A glutamate in one helix of bacterial 7,8-dihydroneopterin aldolase, a folate-pathway enzyme, lay where the CDR1 and CDR3 loops of a designed nanobody met the target. The structures were all models, and each replacement's effect on binding was computed rather than measured. Residues were numbered sequentially along each chain, not by an antibody scheme.

Target sequence: MTKARRLGARPAEAQDEILIQGIRIPCALGVTATERKMRRPVLVDLELGLDLERAGITDRLSDTVDYGAVYQVVEEVANQRDYRLVESLCEEIIEAIFDAFPVDEIQITARKFAPLAGSVEHTGVRLRRYRSV

Starting nanobody: QVQLQESGGGLVQAGGSLRLSCAASGTTVSDYNMGWYRQAPGKQREWVAGITSKDEIKYADFVKGRFTISRDNAKNTVFLQMNSLKPEDTAVYYCNRFLKVFNIEFRPWGKGTQVTVSS

That glutamate, target E76, accepted hydrogen bonds from binder N33 and the backbone of binder K100. In CDR1, D31 lay against target R81, while CDR2 residues S53 and K54 bonded to the backbone of target Q80 and N79. In CDR3, R97 paired with target D99, and L99, V101, I104 and F106 rested on the target's helices. All replacements were made in the binder.

Trial 1 combined Y to R at position 32 with F to Y at position 106, and was predicted to strengthen binding. Binder Y32 had touched target Q80 and hydrogen-bonded to E92; arginine formed a salt bridge with E92, although it approached the like charge of target R81. The ring at 106 moved from target A96 and D99 to E95 and A96. A positive charge and a hydroxyl both plausibly suited this acidic helix, and the pair entered the running best.

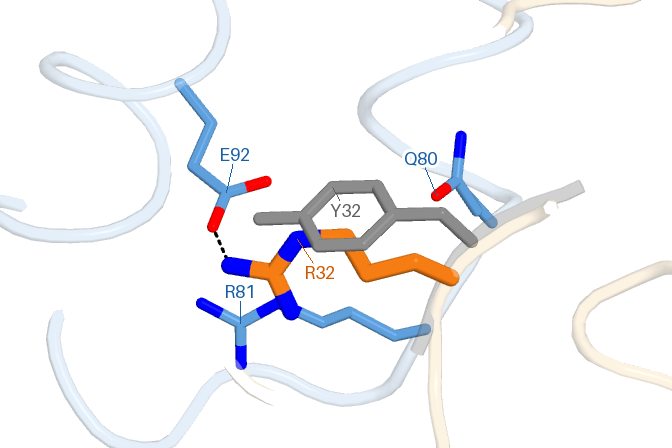
Y to R at position 32 near target Q80, R81 and E92, with the old side chain gray, the new one orange and target residues blue. Each close-up shows one of several predicted models, with close polar atoms joined by dashes; the discussion ignores those that don't recur across predictions.

Trial 2 made two CDR3 replacements, R to Y at position 97 and R to H at position 107. Predicted affinity was far lower, and the variant could not be placed reliably. In the running best, binder R97 had formed a salt bridge with target E95, and the backbone of R107 had bonded to target D99. Removing positive charge opposite these acids was a likely cause.

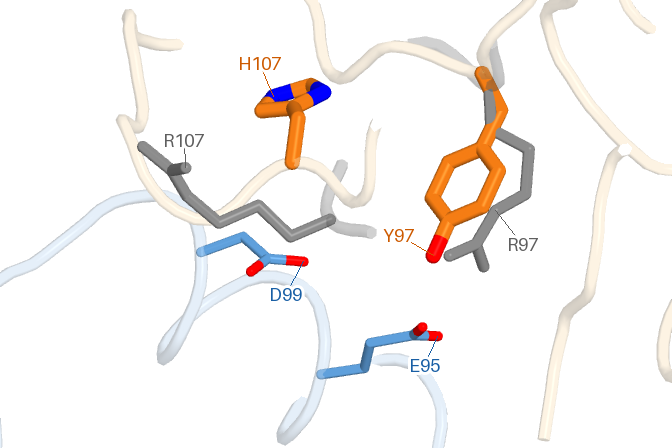
R to Y at position 97 and R to H at position 107, overlaid on the earlier pose with target E95 and D99.

In trial 3, V to D at position 101 gave a much poorer predicted binder, with no dependable pose. The valine had nestled against target Q72, V73 and E76, bonding to E76 through its backbone. Aspartate would have brought a carboxylate next to both a nonpolar side chain and another acid, probably a double penalty.

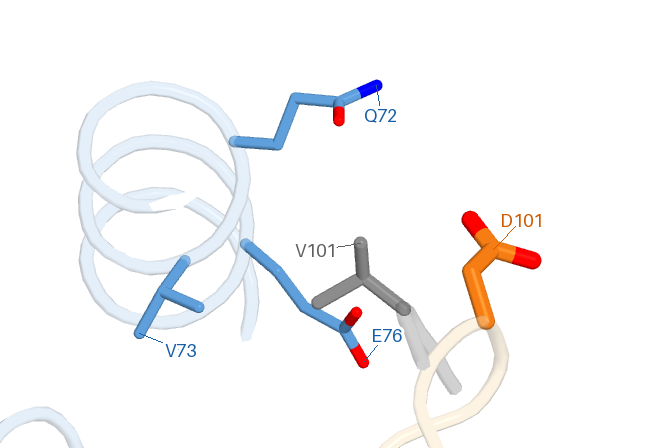
V to D at position 101, overlaid on the earlier pose with target Q72, V73 and E76.

Trial 4, R to Y at position 32 with Y to L at position 106, was predicted to bind far worse. The salt bridge to target E92 reverted to a hydrogen bond, and leucine lay on target D99 and A100 instead of E95 and A96. Binder R97 also switched from target E95 to D99. The loss of either the charge or the aromatic ring could have been responsible.

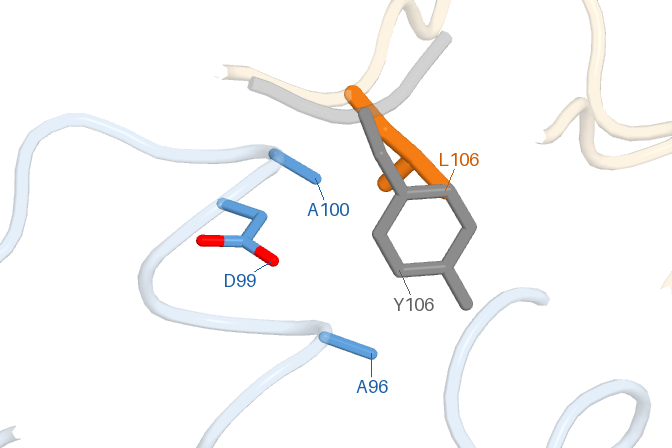
Y to L at position 106 with target A96, D99 and A100, the old binder overlaid on the new pose.

Trial 5 replaced R with G at position 97. The variant was greatly inferior by the score, and its placement was uncertain. Glycine could not form the salt bridge to target E95 and may also have loosened the base of CDR3. This replacement alone was enough to reproduce the outcome of trial 2.

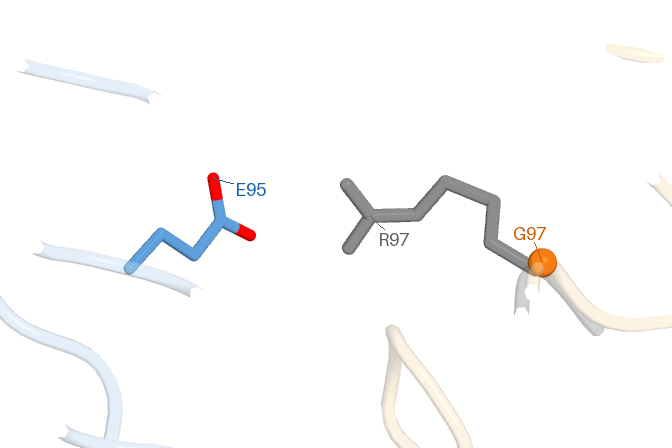
R to G at position 97, with target E95.

Trial 6 introduced D to W at position 31 and E to Q at position 105, and predicted affinity was higher. Tryptophan lay against target R81 as aspartate had, while binder R32 no longer sat near that positive charge. Neither residue at 105 made a lasting contact. An indole can stack well on arginine, and shedding two acids may have suited a largely acidic site, but the contributions were not separated. Both replacements were carried forward.

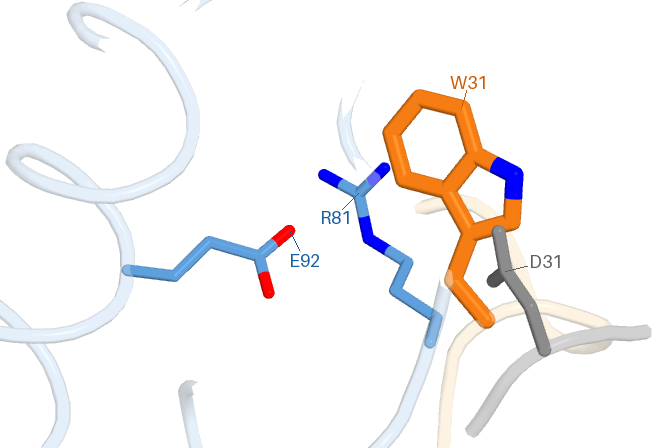
D to W at position 31, with target R81 and E92.

In trial 7, L to W at position 99 was predicted to weaken binding. Leucine had touched target E76 and V77; tryptophan also reached V73, A96 and A100. However, the pose shifted, and the binder lost the salt bridge from R97 to target E95 and the backbone bond from V101 to target E76. The larger ring apparently gained surface by displacing its neighbours.

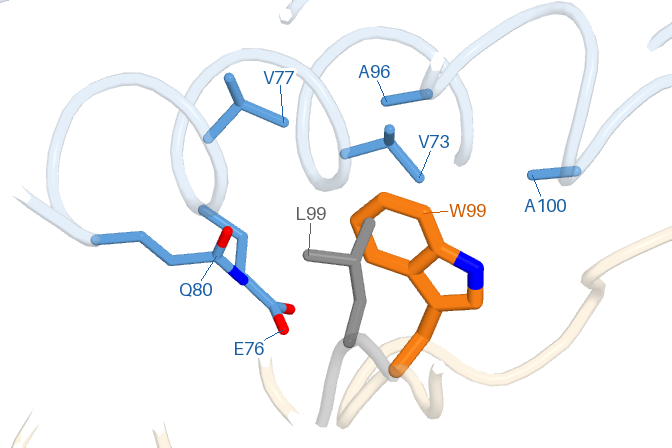
L to W at position 99, among target V73, E76, V77, Q80, A96 and A100.

Trial 8 paired S to Y at position 53 with R to G at position 107. The result was a far poorer predicted binder, for which no convincing complex emerged. Binder S53 had bonded to the backbone of target Q80, where a bulky ring might not fit. Binder R107, though near target R131, had by then formed a salt bridge with D99, which glycine could not supply.

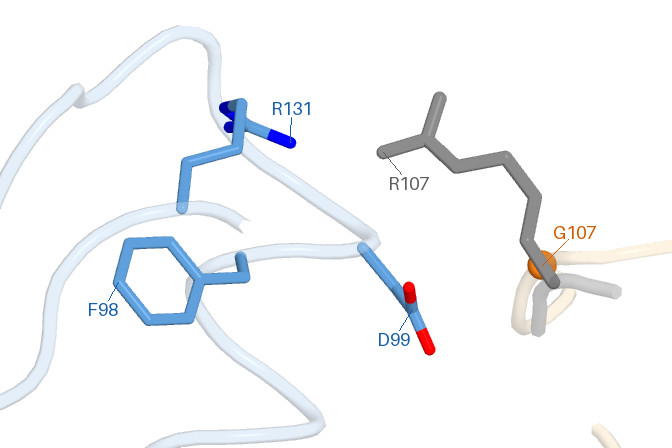
R to G at position 107, with target F98, D99 and R131.

Trial 9 returned Y to F at position 106, and predicted affinity fell. Both rings touched target E95, A96 and D99, but binder R107 lost its salt bridge to D99 and moved away from target R131. The hydroxyl thus appeared useful, perhaps in positioning the loop, although no hydrogen bond to the target explained its advantage.

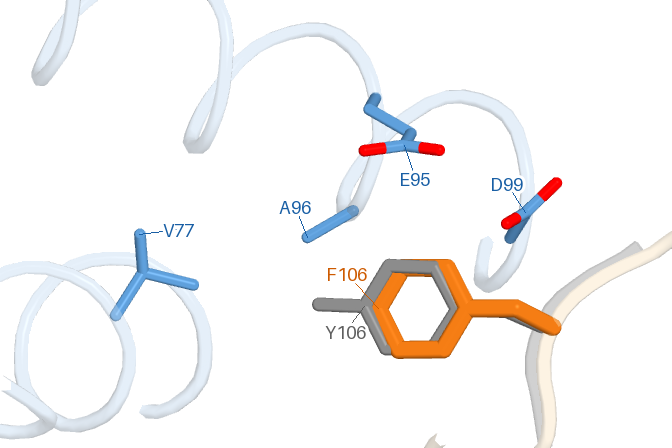
Y to F at position 106, with target V77, E95, A96 and D99.

Trial 10 combined V to A at position 101 and F to K at position 102, and was predicted to bind worse. Alanine kept the backbone bond to target E76 but no longer packed against that residue. Binder F102 had covered target A69, Q72 and V73, whereas lysine reached A69 and F101. The binder's R107 bridge to target D99 also disappeared. Poorer coverage of this mostly nonpolar patch was a reasonable explanation.

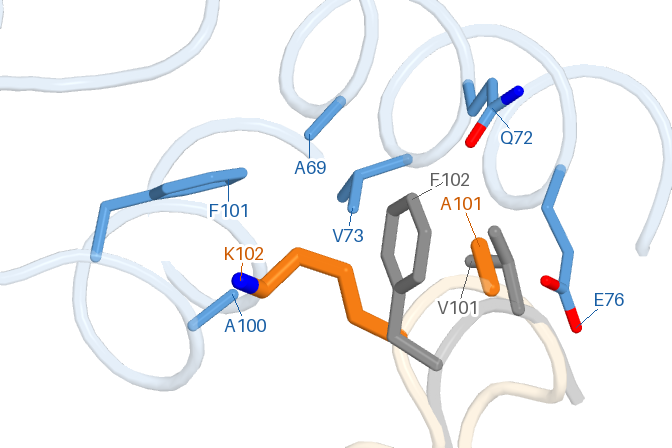
V to A at position 101 and F to K at position 102, with target A69, Q72, V73, E76, A100 and F101.

Trial 11, W to D at position 31 with Y to F at position 106, was inferior by the score. Both positions kept their partners, target R81 for the first and E95, A96 and D99 for the second, but binder R32 again approached target R81. Because the replacement at 106 had been unfavorable alone, the value of tryptophan remained unresolved.

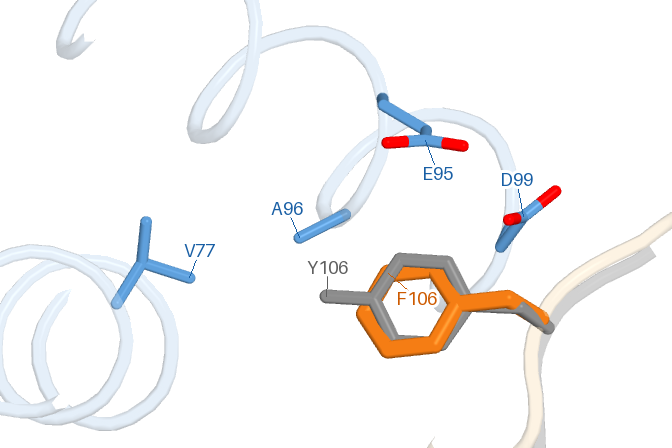
Y to F at position 106, shown with target V77, E95, A96 and D99.

In trial 12, I to L at position 104 gave a better predicted binder. Isoleucine had touched target A100, and leucine reached D99 as well. Around it, binder F102 gained contact with target A100, binder L99 moved from target V77 to V73, and binder R97 exchanged target E95 for E92. Since size and polarity were essentially unchanged, moving the branch point probably let the loop settle more closely. Leucine joined the running best.

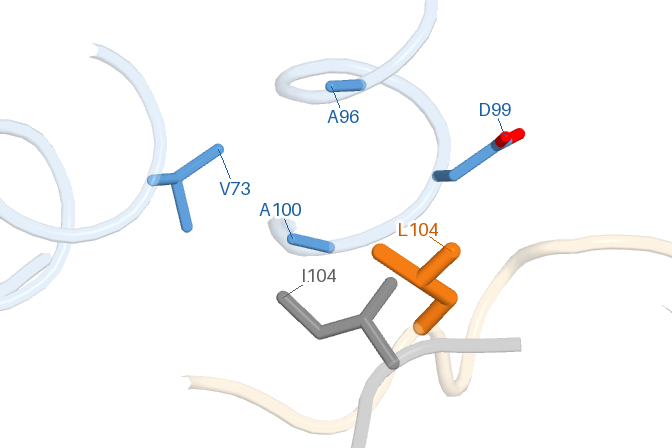
I to L at position 104, with target V73, A96, D99 and A100.

Trial 13 made the replacements R to E at position 32 and Q to E at position 105, which were predicted to weaken binding greatly. Binder R32 had come to bridge target E92 and E95; glutamate instead faced E92 with a like charge. Binder Q105 had shared a backbone hydrogen bond with target D99, which E105 only grazed. Repulsion from the acidic helix was the likely cause.

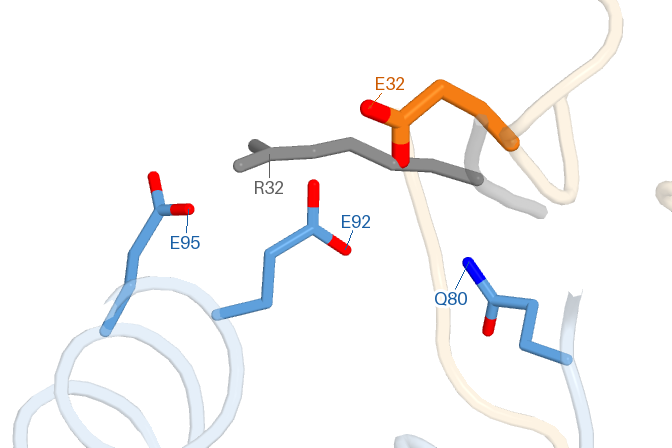
R to E at position 32, with target Q80, E92 and E95.

With N to H at position 33 and L to F at position 99, trial 14 had a much lower predicted affinity. Histidine lay against target Q80 and gave up asparagine's hydrogen bond to E76. Phenylalanine touched target E76, V77 and A96 instead of V73 and E76, while binder K100 and V101 stopped packing against E76. The larger side chains seemed to disrupt the arrangement around this glutamate.

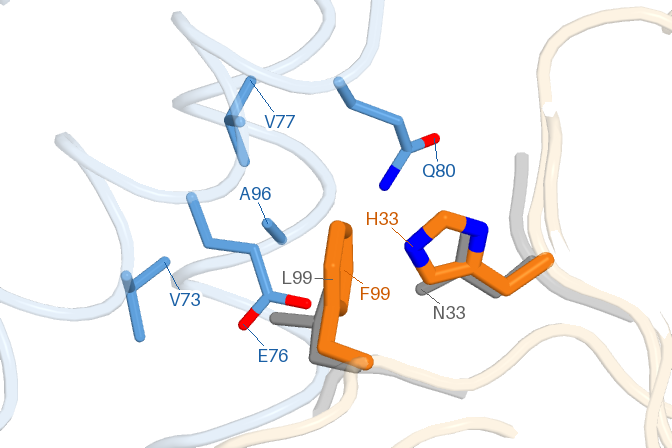
N to H at position 33 and L to F at position 99, with target V73, E76, V77, Q80 and A96.

Trial 15, K to R at position 100 with L to F at position 104, yielded a poorer predicted binder. Arginine preserved lysine's packing and backbone bond to target E76. Phenylalanine added target A96 to D99 and A100, and binder R97 gained a salt bridge with target E95. These contacts did not account for the decline.

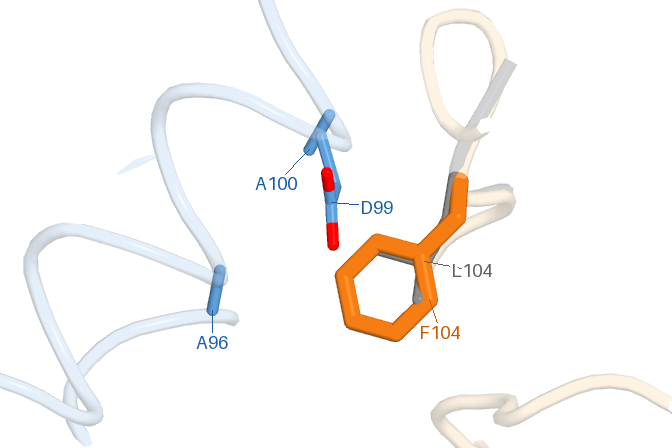
L to F at position 104, with target A96, D99 and A100.

Trial 16 combined W to F at position 31 and R to G at position 107, and was far inferior by the score. The smaller ring only brushed target Q80 and R81. Glycine retained a backbone bond to target D99 but lacked arginine's salt bridges to E95 and D99. Binder S53 and K54 also lost their bonds to the target backbone, suggesting that the disturbance spread across the interface.

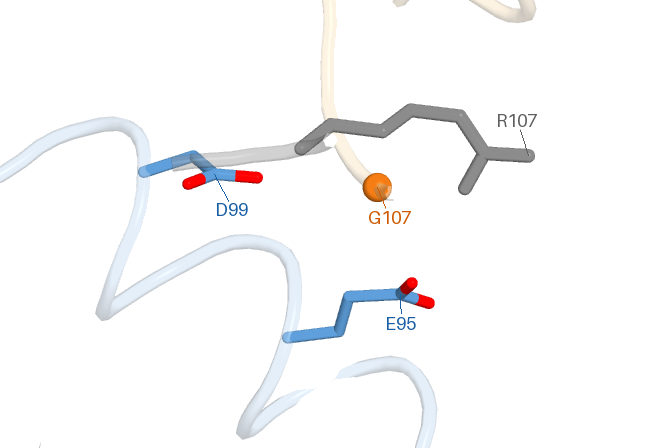
R to G at position 107 with target E95 and D99, the old binder overlaid on the new pose.

In trial 17, K to G at position 100 and F to Y at position 102 were together predicted to bind worse. Glycine scarcely met target E76, losing lysine's packing and backbone bond, and binder N33 also released E76. Tyrosine stayed on target V73, A100 and F101 but left A69. A more flexible loop or a hydroxyl on a nonpolar patch could each have contributed.

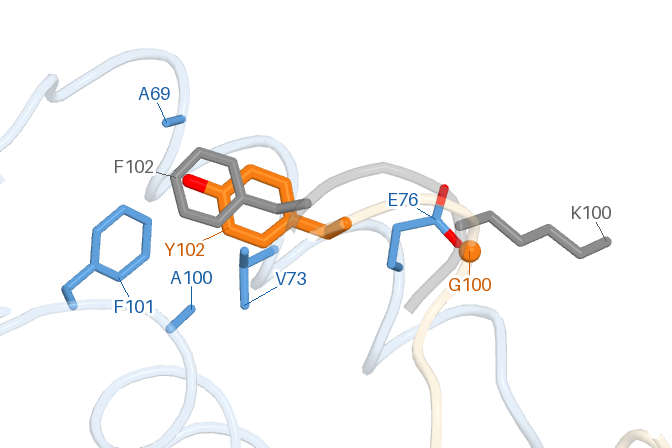
K to G at position 100 and F to Y at position 102, with target A69, V73, E76, A100 and F101.

The best design overall came from trial 12 and carried W31, R32, L104, Q105 and Y106. It was predicted to bind far better than the starting nanobody, and its interface was modelled with confidence.

Final nanobody: QVQLQESGGGLVQAGGSLRLSCAASGTTVSWRNMGWYRQAPGKQREWVAGITSKDEIKYADFVKGRFTISRDNAKNTVFLQMNSLKPEDTAVYYCNRFLKVFNLQYRPWGKGTQVTVSS

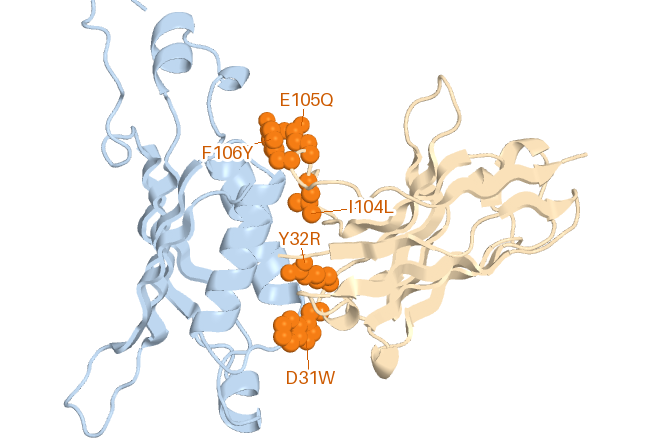
The final complex, with the target pale blue, the binder pale orange and side chains differing from the start as orange spheres.

Taken together, the predictions favored arginines at binder positions 32, 97 and 107, facing target E92, E95 and D99, although only R97 was tested alone. They favored keeping binder N33 and the backbones of K100 and V101 bonded to target E76, with S53 and K54 holding the backbone of target Q80 and N79. The patch around target A69, V73, A100 and F101 was best served by nonpolar side chains of the right shape: leucine at binder 99 and 104, valine at 101 and phenylalanine at 102. Tyrosine was preferred to phenylalanine at 106, while tryptophan at 31 and neutral glutamine at 105 were supported as a pair. The modelled results argued against placing acids opposite the target's glutamates, substituting glycine for contacting residues, and putting aromatic bulk at position 99, where a larger side chain came with lost contacts to target E76.